Design review of a nanobody against an archaeal NUDIX hydrolase

The nanobody covers a helical patch, with adjoining loops and strand residues, on a NUDIX hydrolase from a Candidatus Aenigmatarchaeota archaeon. This surface mixes aliphatic side chains with charged groups and accessible backbone.

Target sequence: MLKRFELHSTVAIVAKHKGKYLLVKRANKPFKGYWAVPGGHIDPGESAYEAAVREAKEEVGNGLQLEKRPAFSFVHDVYIAHRHHCLVFMAKVKDRGKIRAGSDAARLGFFTINQMRRMNLTDYTLLIINKLLENKL

Starting nanobody sequence: QVQLQESGGGLVQPGGSLRLSCAASGSIADFQYMGWYRQPPGKQREWVATINRNGDTNYADSVKGRFAISRDNAKNTVYLQMNDLKPEDTAVYYCNALDLRSHSWGQGTQVTVSS

Numbering is sequential along each chain and follows no antibody scheme. At the start, the binder's CDR3 lies against the helical face around target Leu126, CDR1 and CDR2 hydrogen bond to the target segment from Arg117 to Leu121, and framework Tyr37 and Arg45 meet target Asp77. However plausible they look, all structures and binding effects here are computed, not measured. Each mutant is made from and compared with the template, the best design so far.

Binder Leu98 to Val shortens a CDR3 side chain that rests on target Leu126 and Leu127. Against the template, the predicted outcome is a loss. Valine keeps only the Leu126 contact, and nearby binder Leu100 loses touch with target Leu121. The shorter, beta-branched side chain probably cannot span both leucines.

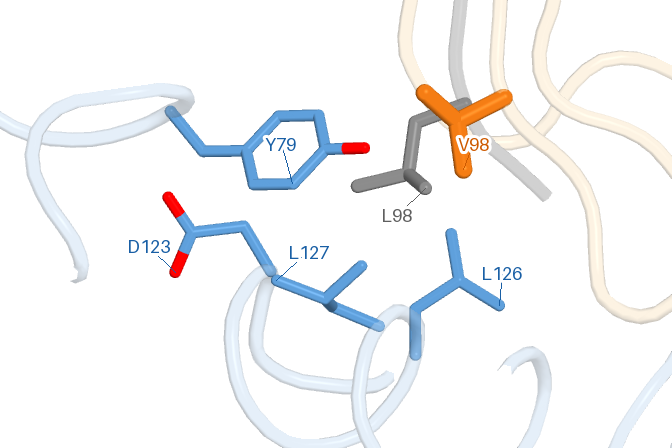
Binder Leu98 (gray) to Val (orange), with target Tyr79, Asp123, Leu126 and Leu127 in blue. Only one of the repeated predictions is pictured each time, with dashes for its possible hydrogen bonds; the description keeps to bonds found in a majority of the models.

Binder Leu98 to Phe offers the same pair of target leucines an aromatic ring. With this mutation, the nanobody is expected to bind less strongly. Phenylalanine still touches both, so reach alone does not explain the result. A broad, rigid ring may fit them less well than leucine, which stays.

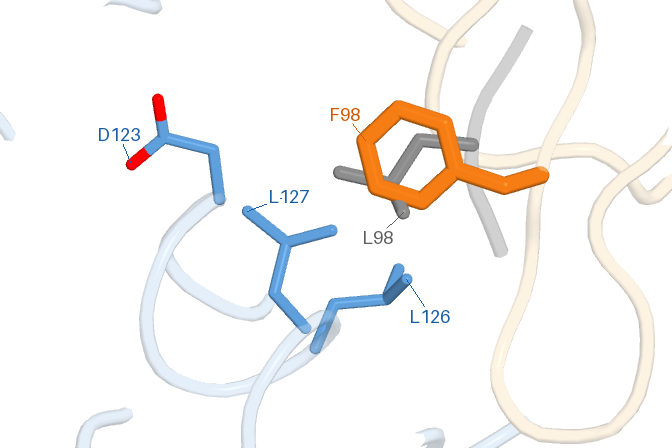
Binder Leu98 to Phe, with target Asp123, Leu126 and Leu127.

Binder Asp99 to Asn removes the charge from a CDR3 residue that only grazes target Leu126 and Asn130. In the model, this seems not to matter for binding. Asparagine is just as peripheral, and although some contacts shift elsewhere, the charge appears dispensable. The template is unchanged.

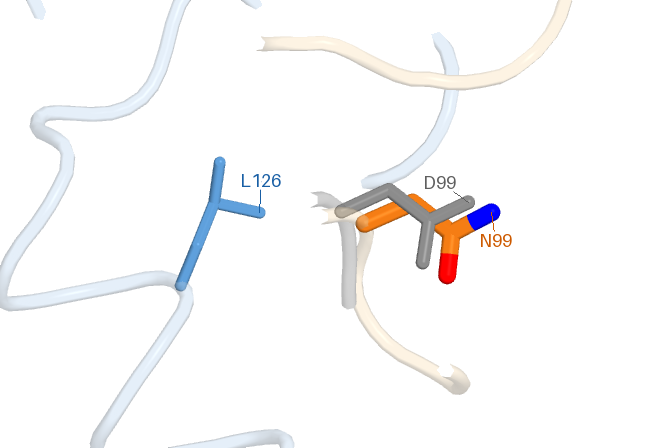
Binder Asp99 to Asn, beside target Leu126.

Binder Asp56 to Pro puts a rigid residue in CDR2, where the aspartate makes glancing contact with target Tyr34. Computed binding holds steady. Proline has no consistent contact with the target, which suggests that the original one contributes little in this template. Asp56 is retained.

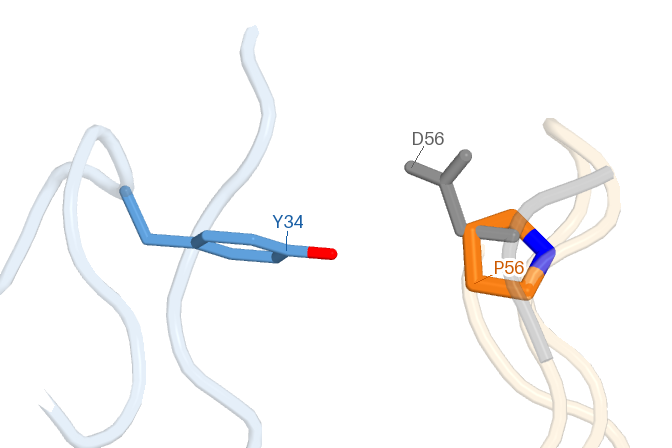
Binder Asp56 to Pro, beside target Tyr34.

Binder Leu100 to Glu changes a CDR3 residue that nestles among target Met116, Arg117, Leu121, Leu126 and Ile129 while its backbone hydrogen bonds to Asn130. Predicted affinity drops sharply. The mutant has no reliable pose from which to read contacts. The likely cause is the cost of stripping water from a carboxylate to place it in a largely hydrophobic pocket.

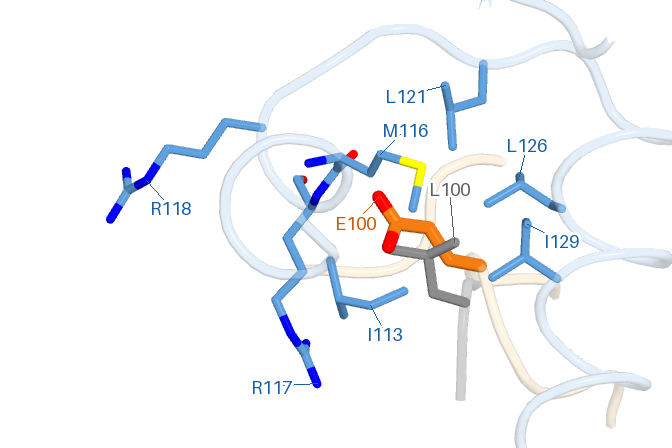
Binder Leu100 to Glu, overlaid on the template's pose, with target residues including Met116, Leu121, Leu126 and Ile129.

Binder Tyr33 to His and Arg53 to Trp come together. Tyr33, in CDR1, hydrogen bonds to the backbone of target Leu121 and lies against Thr122, Asp123 and Leu126. Arg53, in CDR2, bonds to the target backbone at Arg117 and Met119. The predicted outcome is a wash, and neither mutation is kept. Histidine preserves the Leu121 bond and touches target Tyr79, Asp123 and Leu126, while tryptophan trades the backbone bonds for packing against target Arg118. The mutations may each be neutral, or they may offset one another.

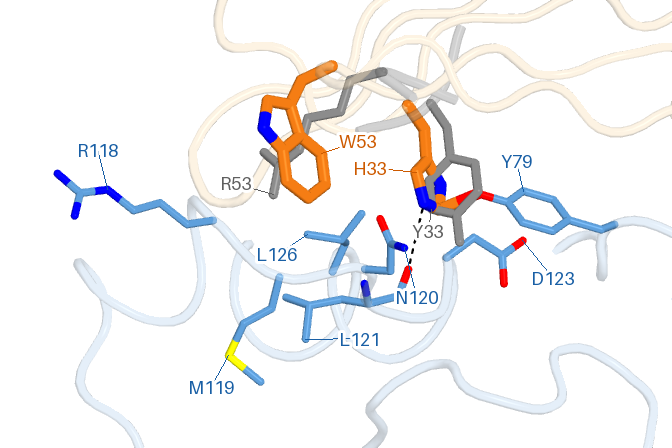
Binder Tyr33 to His and Arg53 to Trp, with target residues including Tyr79, Arg118, Leu121 and Asp123.

Binder Gln32 to Trp is paired with Leu100 to Lys. Gln32, in CDR1, bonds to the target backbone at Met119 and Leu121 and touches Leu126, while binder Leu100 fills the hydrophobic pocket. So mutated, the nanobody is expected to bind far less strongly, and it cannot be placed on the target with confidence. A charge in the pocket would fit the glutamate result, but the bulky tryptophan also removes a hydrogen-bonding amide, so neither mutation can be blamed alone.

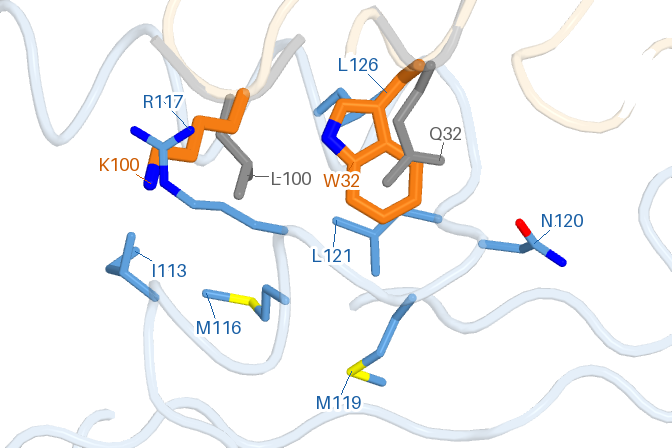
Binder Gln32 to Trp and Leu100 to Lys, overlaid on the template's pose, with target residues including Met116, Met119, Leu121 and Leu126.

Binder Arg53 to Gln puts a neutral amide where arginine bonds to the backbone of target Arg117 and Met119. This appears to make no difference to modelled binding. Glutamine keeps the Arg117 bond, and binder Gln32 swaps target Leu121 for Met116 as a backbone partner. The positive charge is probably unnecessary.

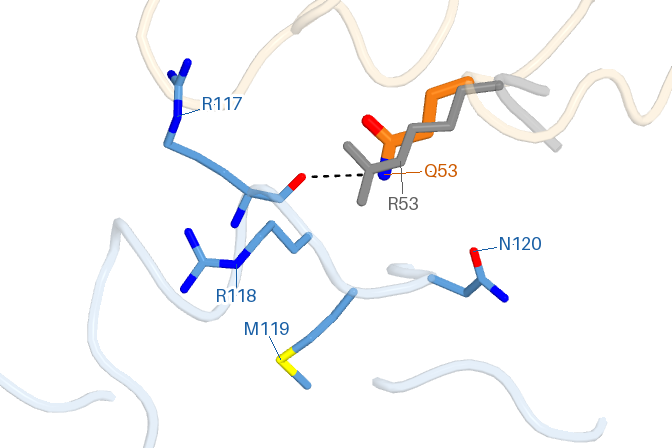
Binder Arg53 to Gln, with target Arg117, Arg118, Met119 and Asn120.

Binder Arg53 to Lys keeps the charge but removes the guanidinium group available for those backbone bonds. Predicted binding is level with the template. Lysine only brushes target Arg117 and Asn120, while binder Asp30 gains a salt bridge to target Arg117. That bridge may compensate, but the variants at position 53 together suggest a tolerant site. Arginine remains.

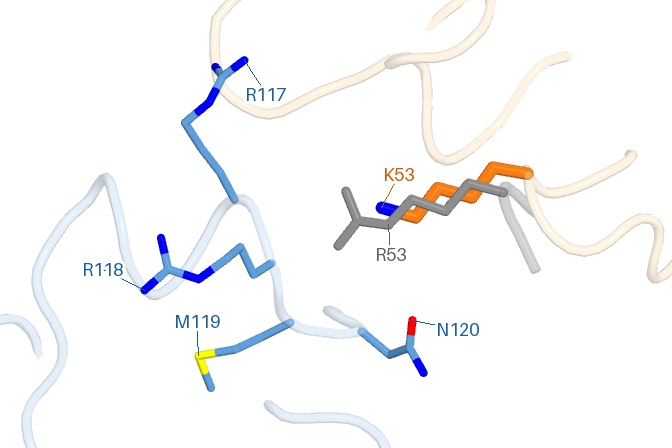
Binder Arg53 to Lys, with target Arg117, Arg118, Met119 and Asn120.

Binder Leu98 to Arg brings a long, charged side chain to the position resting on target Leu126 and Leu127. Predicted affinity falls steeply, and no dependable pose emerges. Although target Asp123 is nearby, any attraction to it is presumably outweighed by the cost of pressing a charge against the leucines.

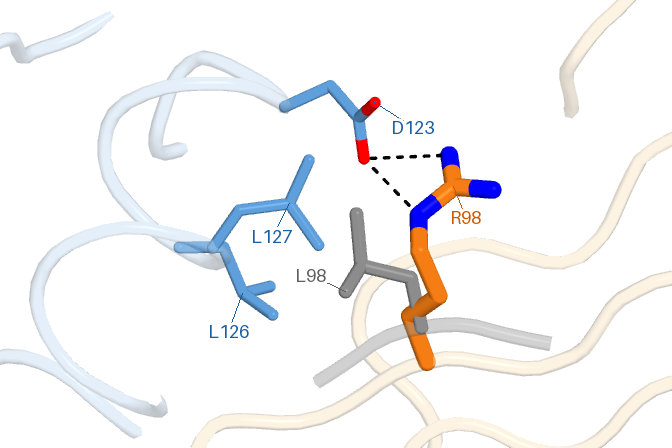
Binder Leu98 to Arg, with target Asp123, Leu126 and Leu127.

Binder Asn52 to Ser and His103 to Asn are made together on the template, still the starting design. Asn52, in CDR2, hydrogen bonds to target Tyr34, and His103, in CDR3, skims target Leu127 and Asn130. The computed outcome is a gain, and this mutant becomes the template. Serine loses the Tyr34 bond and asparagine is as marginal as the histidine, so the contacts do not explain the gain. Neither mutation can be credited separately.

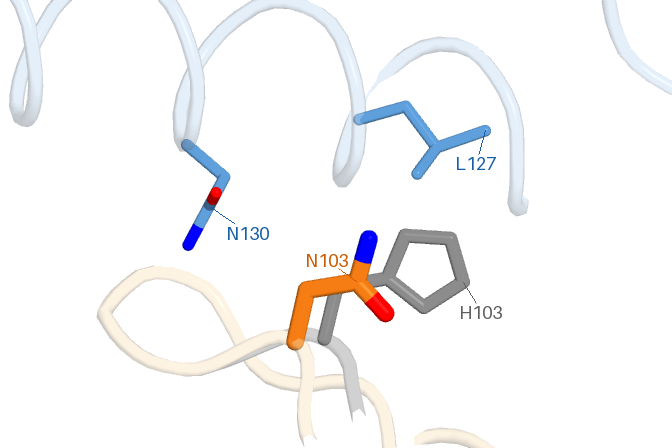
Binder His103 to Asn, with target Leu127 and Asn130.

Binder Ser102 to Tyr enlarges a CDR3 residue that scarcely reaches target Asn130. The mutant is expected to bind about as strongly as the template, and it is not kept. Framework Gln44 gains a hydrogen bond to target Arg83, but the tyrosine itself stays on the fringe, apparently finding no surface for its ring.

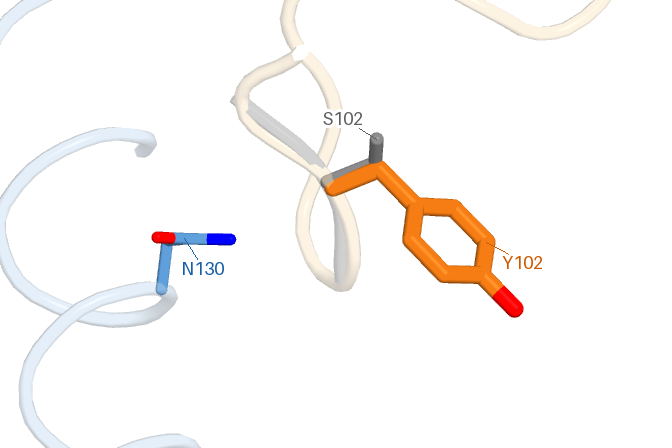
Binder Ser102 to Tyr, beside target Asn130.

Binder Tyr59 to Val removes a CDR2 ring in faint contact with target Tyr79. The change seems immaterial to predicted binding. Valine makes no lasting target contact, so the position probably lies outside the working interface. The template keeps Tyr59.

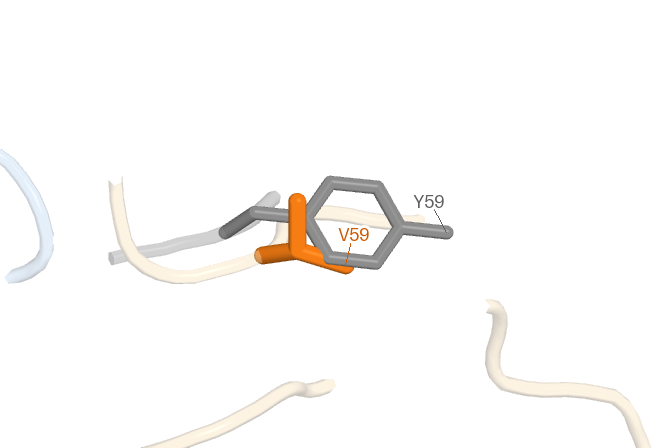
Binder Tyr59 to Val, with no target residue close enough to be drawn.

Binder Leu98 to Met sets an unbranched, nonpolar side chain where leucine meets target Leu126 and Leu127. Modelled binding is steady. Methionine touches both leucines, and binder Ser52 gains a hydrogen bond to target Tyr34. Methionine plausibly supplies the reach that valine lacks, without the rigid bulk of phenylalanine or the charge of arginine. Leu98 stays in the template.

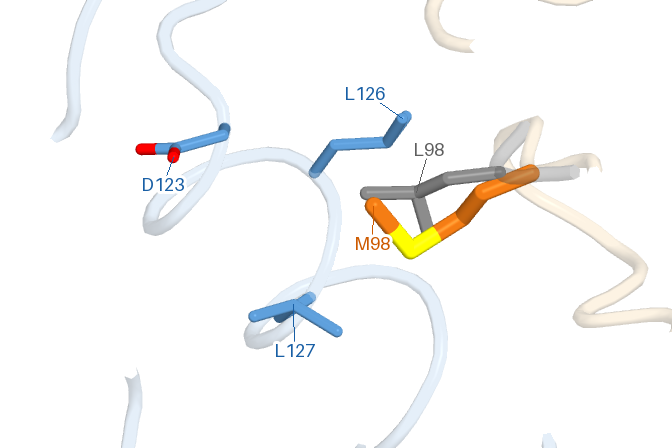
Binder Leu98 to Met, with target Asp123, Leu126 and Leu127.

Binder Tyr33 to Asn shrinks the CDR1 residue that bonds to the backbone of target Leu121 and lies against Thr122, Asp123 and Leu126. Predicted affinity goes up, and the mutation joins the template. Asparagine keeps the Leu121 bond and the Leu126 contact, and adds a hydrogen bond to Asp123. The pose also shifts: binder Trp47 and Asn58 come to rest on target Phe31, and binder Gln32 on target Arg117. In exchange, Trp47 leaves target Asp77 and binder Arg53 gives up its bond to target Met119. The small amide probably suits this polar spot and lets the nanobody settle better, though the effects of the new bond and the shift cannot be separated.

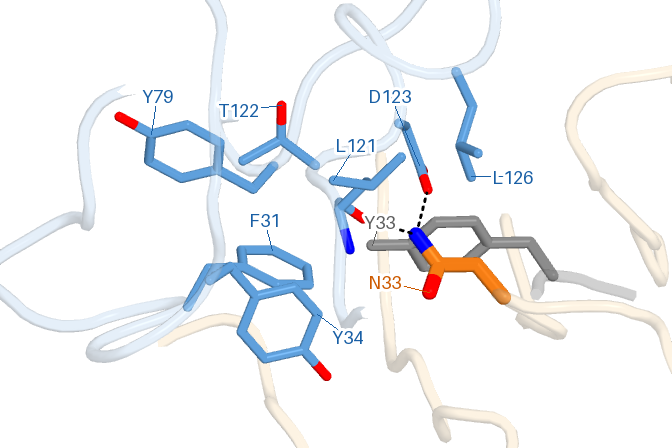
Binder Tyr33 to Asn, with target residues including Phe31, Leu121, Thr122, Asp123 and Leu126.

Binder Gln32 to Asn shortens the neighbouring amide by a methylene group. In the current template, the glutamine bonds to the target backbone at Met116 and Met119 and touches Arg117 and Leu126. The predicted result is a gain, and this mutant becomes the template. Asparagine keeps those bonds and the Leu126 contact while also bonding to the Arg117 backbone, and binder Arg53 now leans on target Arg118. The shorter side chain likely aligns better with this run of backbone and has less flexibility to lose on binding.

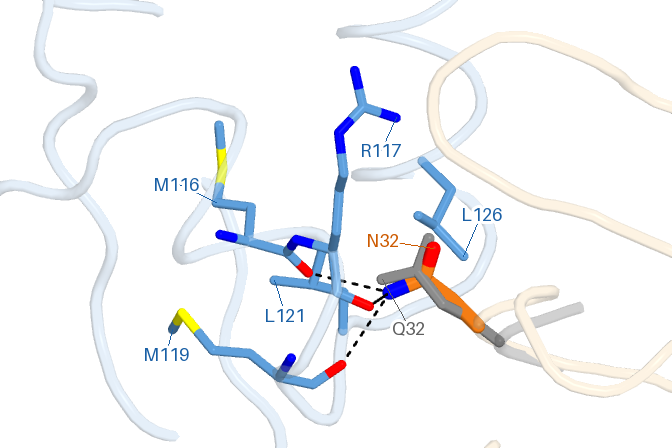
Binder Gln32 to Asn, with target Met116, Arg117, Met119, Leu121 and Leu126.

Binder Asp99 to Ser puts a small, neutral residue at the CDR3 position that grazes target Leu126 and Asn130. With it, the nanobody is expected to bind about as strongly as before. Serine makes the same faint contacts, which agrees with the asparagine mutant in suggesting that this side chain contributes little. Asp99 is retained.

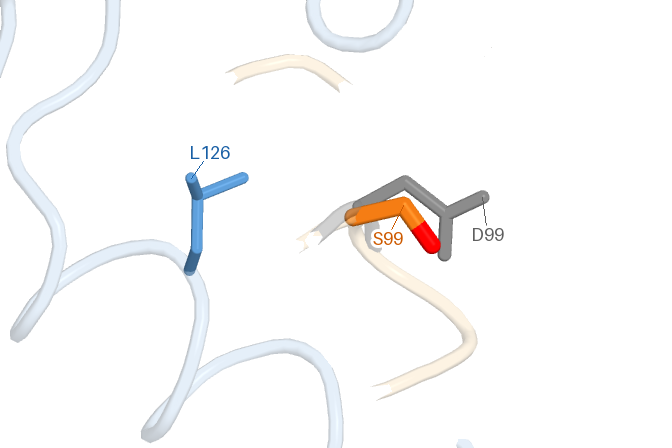
Binder Asp99 to Ser, beside target Leu126.

The best design overall carries Gln32 to Asn, Tyr33 to Asn, Asn52 to Ser and His103 to Asn. It is predicted to bind far better than the starting nanobody, and its interface is modelled with confidence.

Final nanobody sequence: QVQLQESGGGLVQPGGSLRLSCAASGSIADFNNMGWYRQPPGKQREWVATISRNGDTNYADSVKGRFAISRDNAKNTVYLQMNDLKPEDTAVYYCNALDLRSNSWGQGTQVTVSS

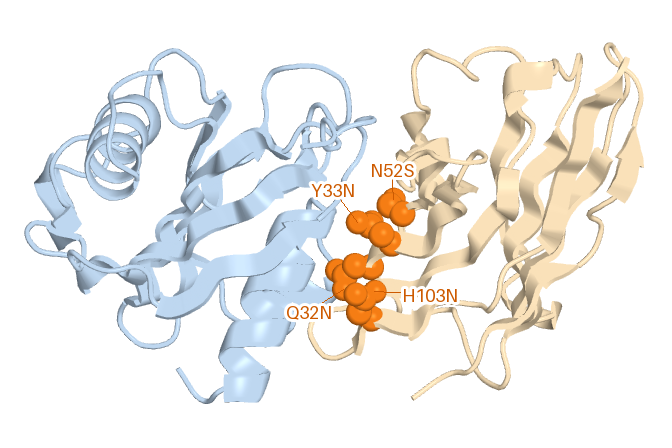
The final complex, with the target in pale blue, the binder in pale orange and the side chains that differ from the start as orange spheres.

Against this target, the predictions favor aliphatic side chains in CDR3 beside short amides in CDR1. Binder position 98 does best with a medium-sized nonpolar residue, leucine or methionine, across target Leu126 and Leu127. Leucine suits position 100, whose pocket in the final model is lined by target Ile113, Met116, Arg117, Leu126 and Ile129. Asparagine is favored at binder positions 32 and 33, where it hydrogen bonds to the target backbone between Met116 and Leu121 and, from position 33, to Asp123. Binder Ser52 and Asn103 are supported only as a pair.

Around this core, binder Tyr37 and Arg45 meet target Asp77, and binder Trp47, Thr50 and Asn58 cover target Phe31, though no mutant tests these positions. Binder positions 53, 56, 59, 99 and 102 accept the substitutions tried without predicted benefit. The predictions argue against valine or phenylalanine at position 98, and most strongly against a charged side chain at 98 or 100.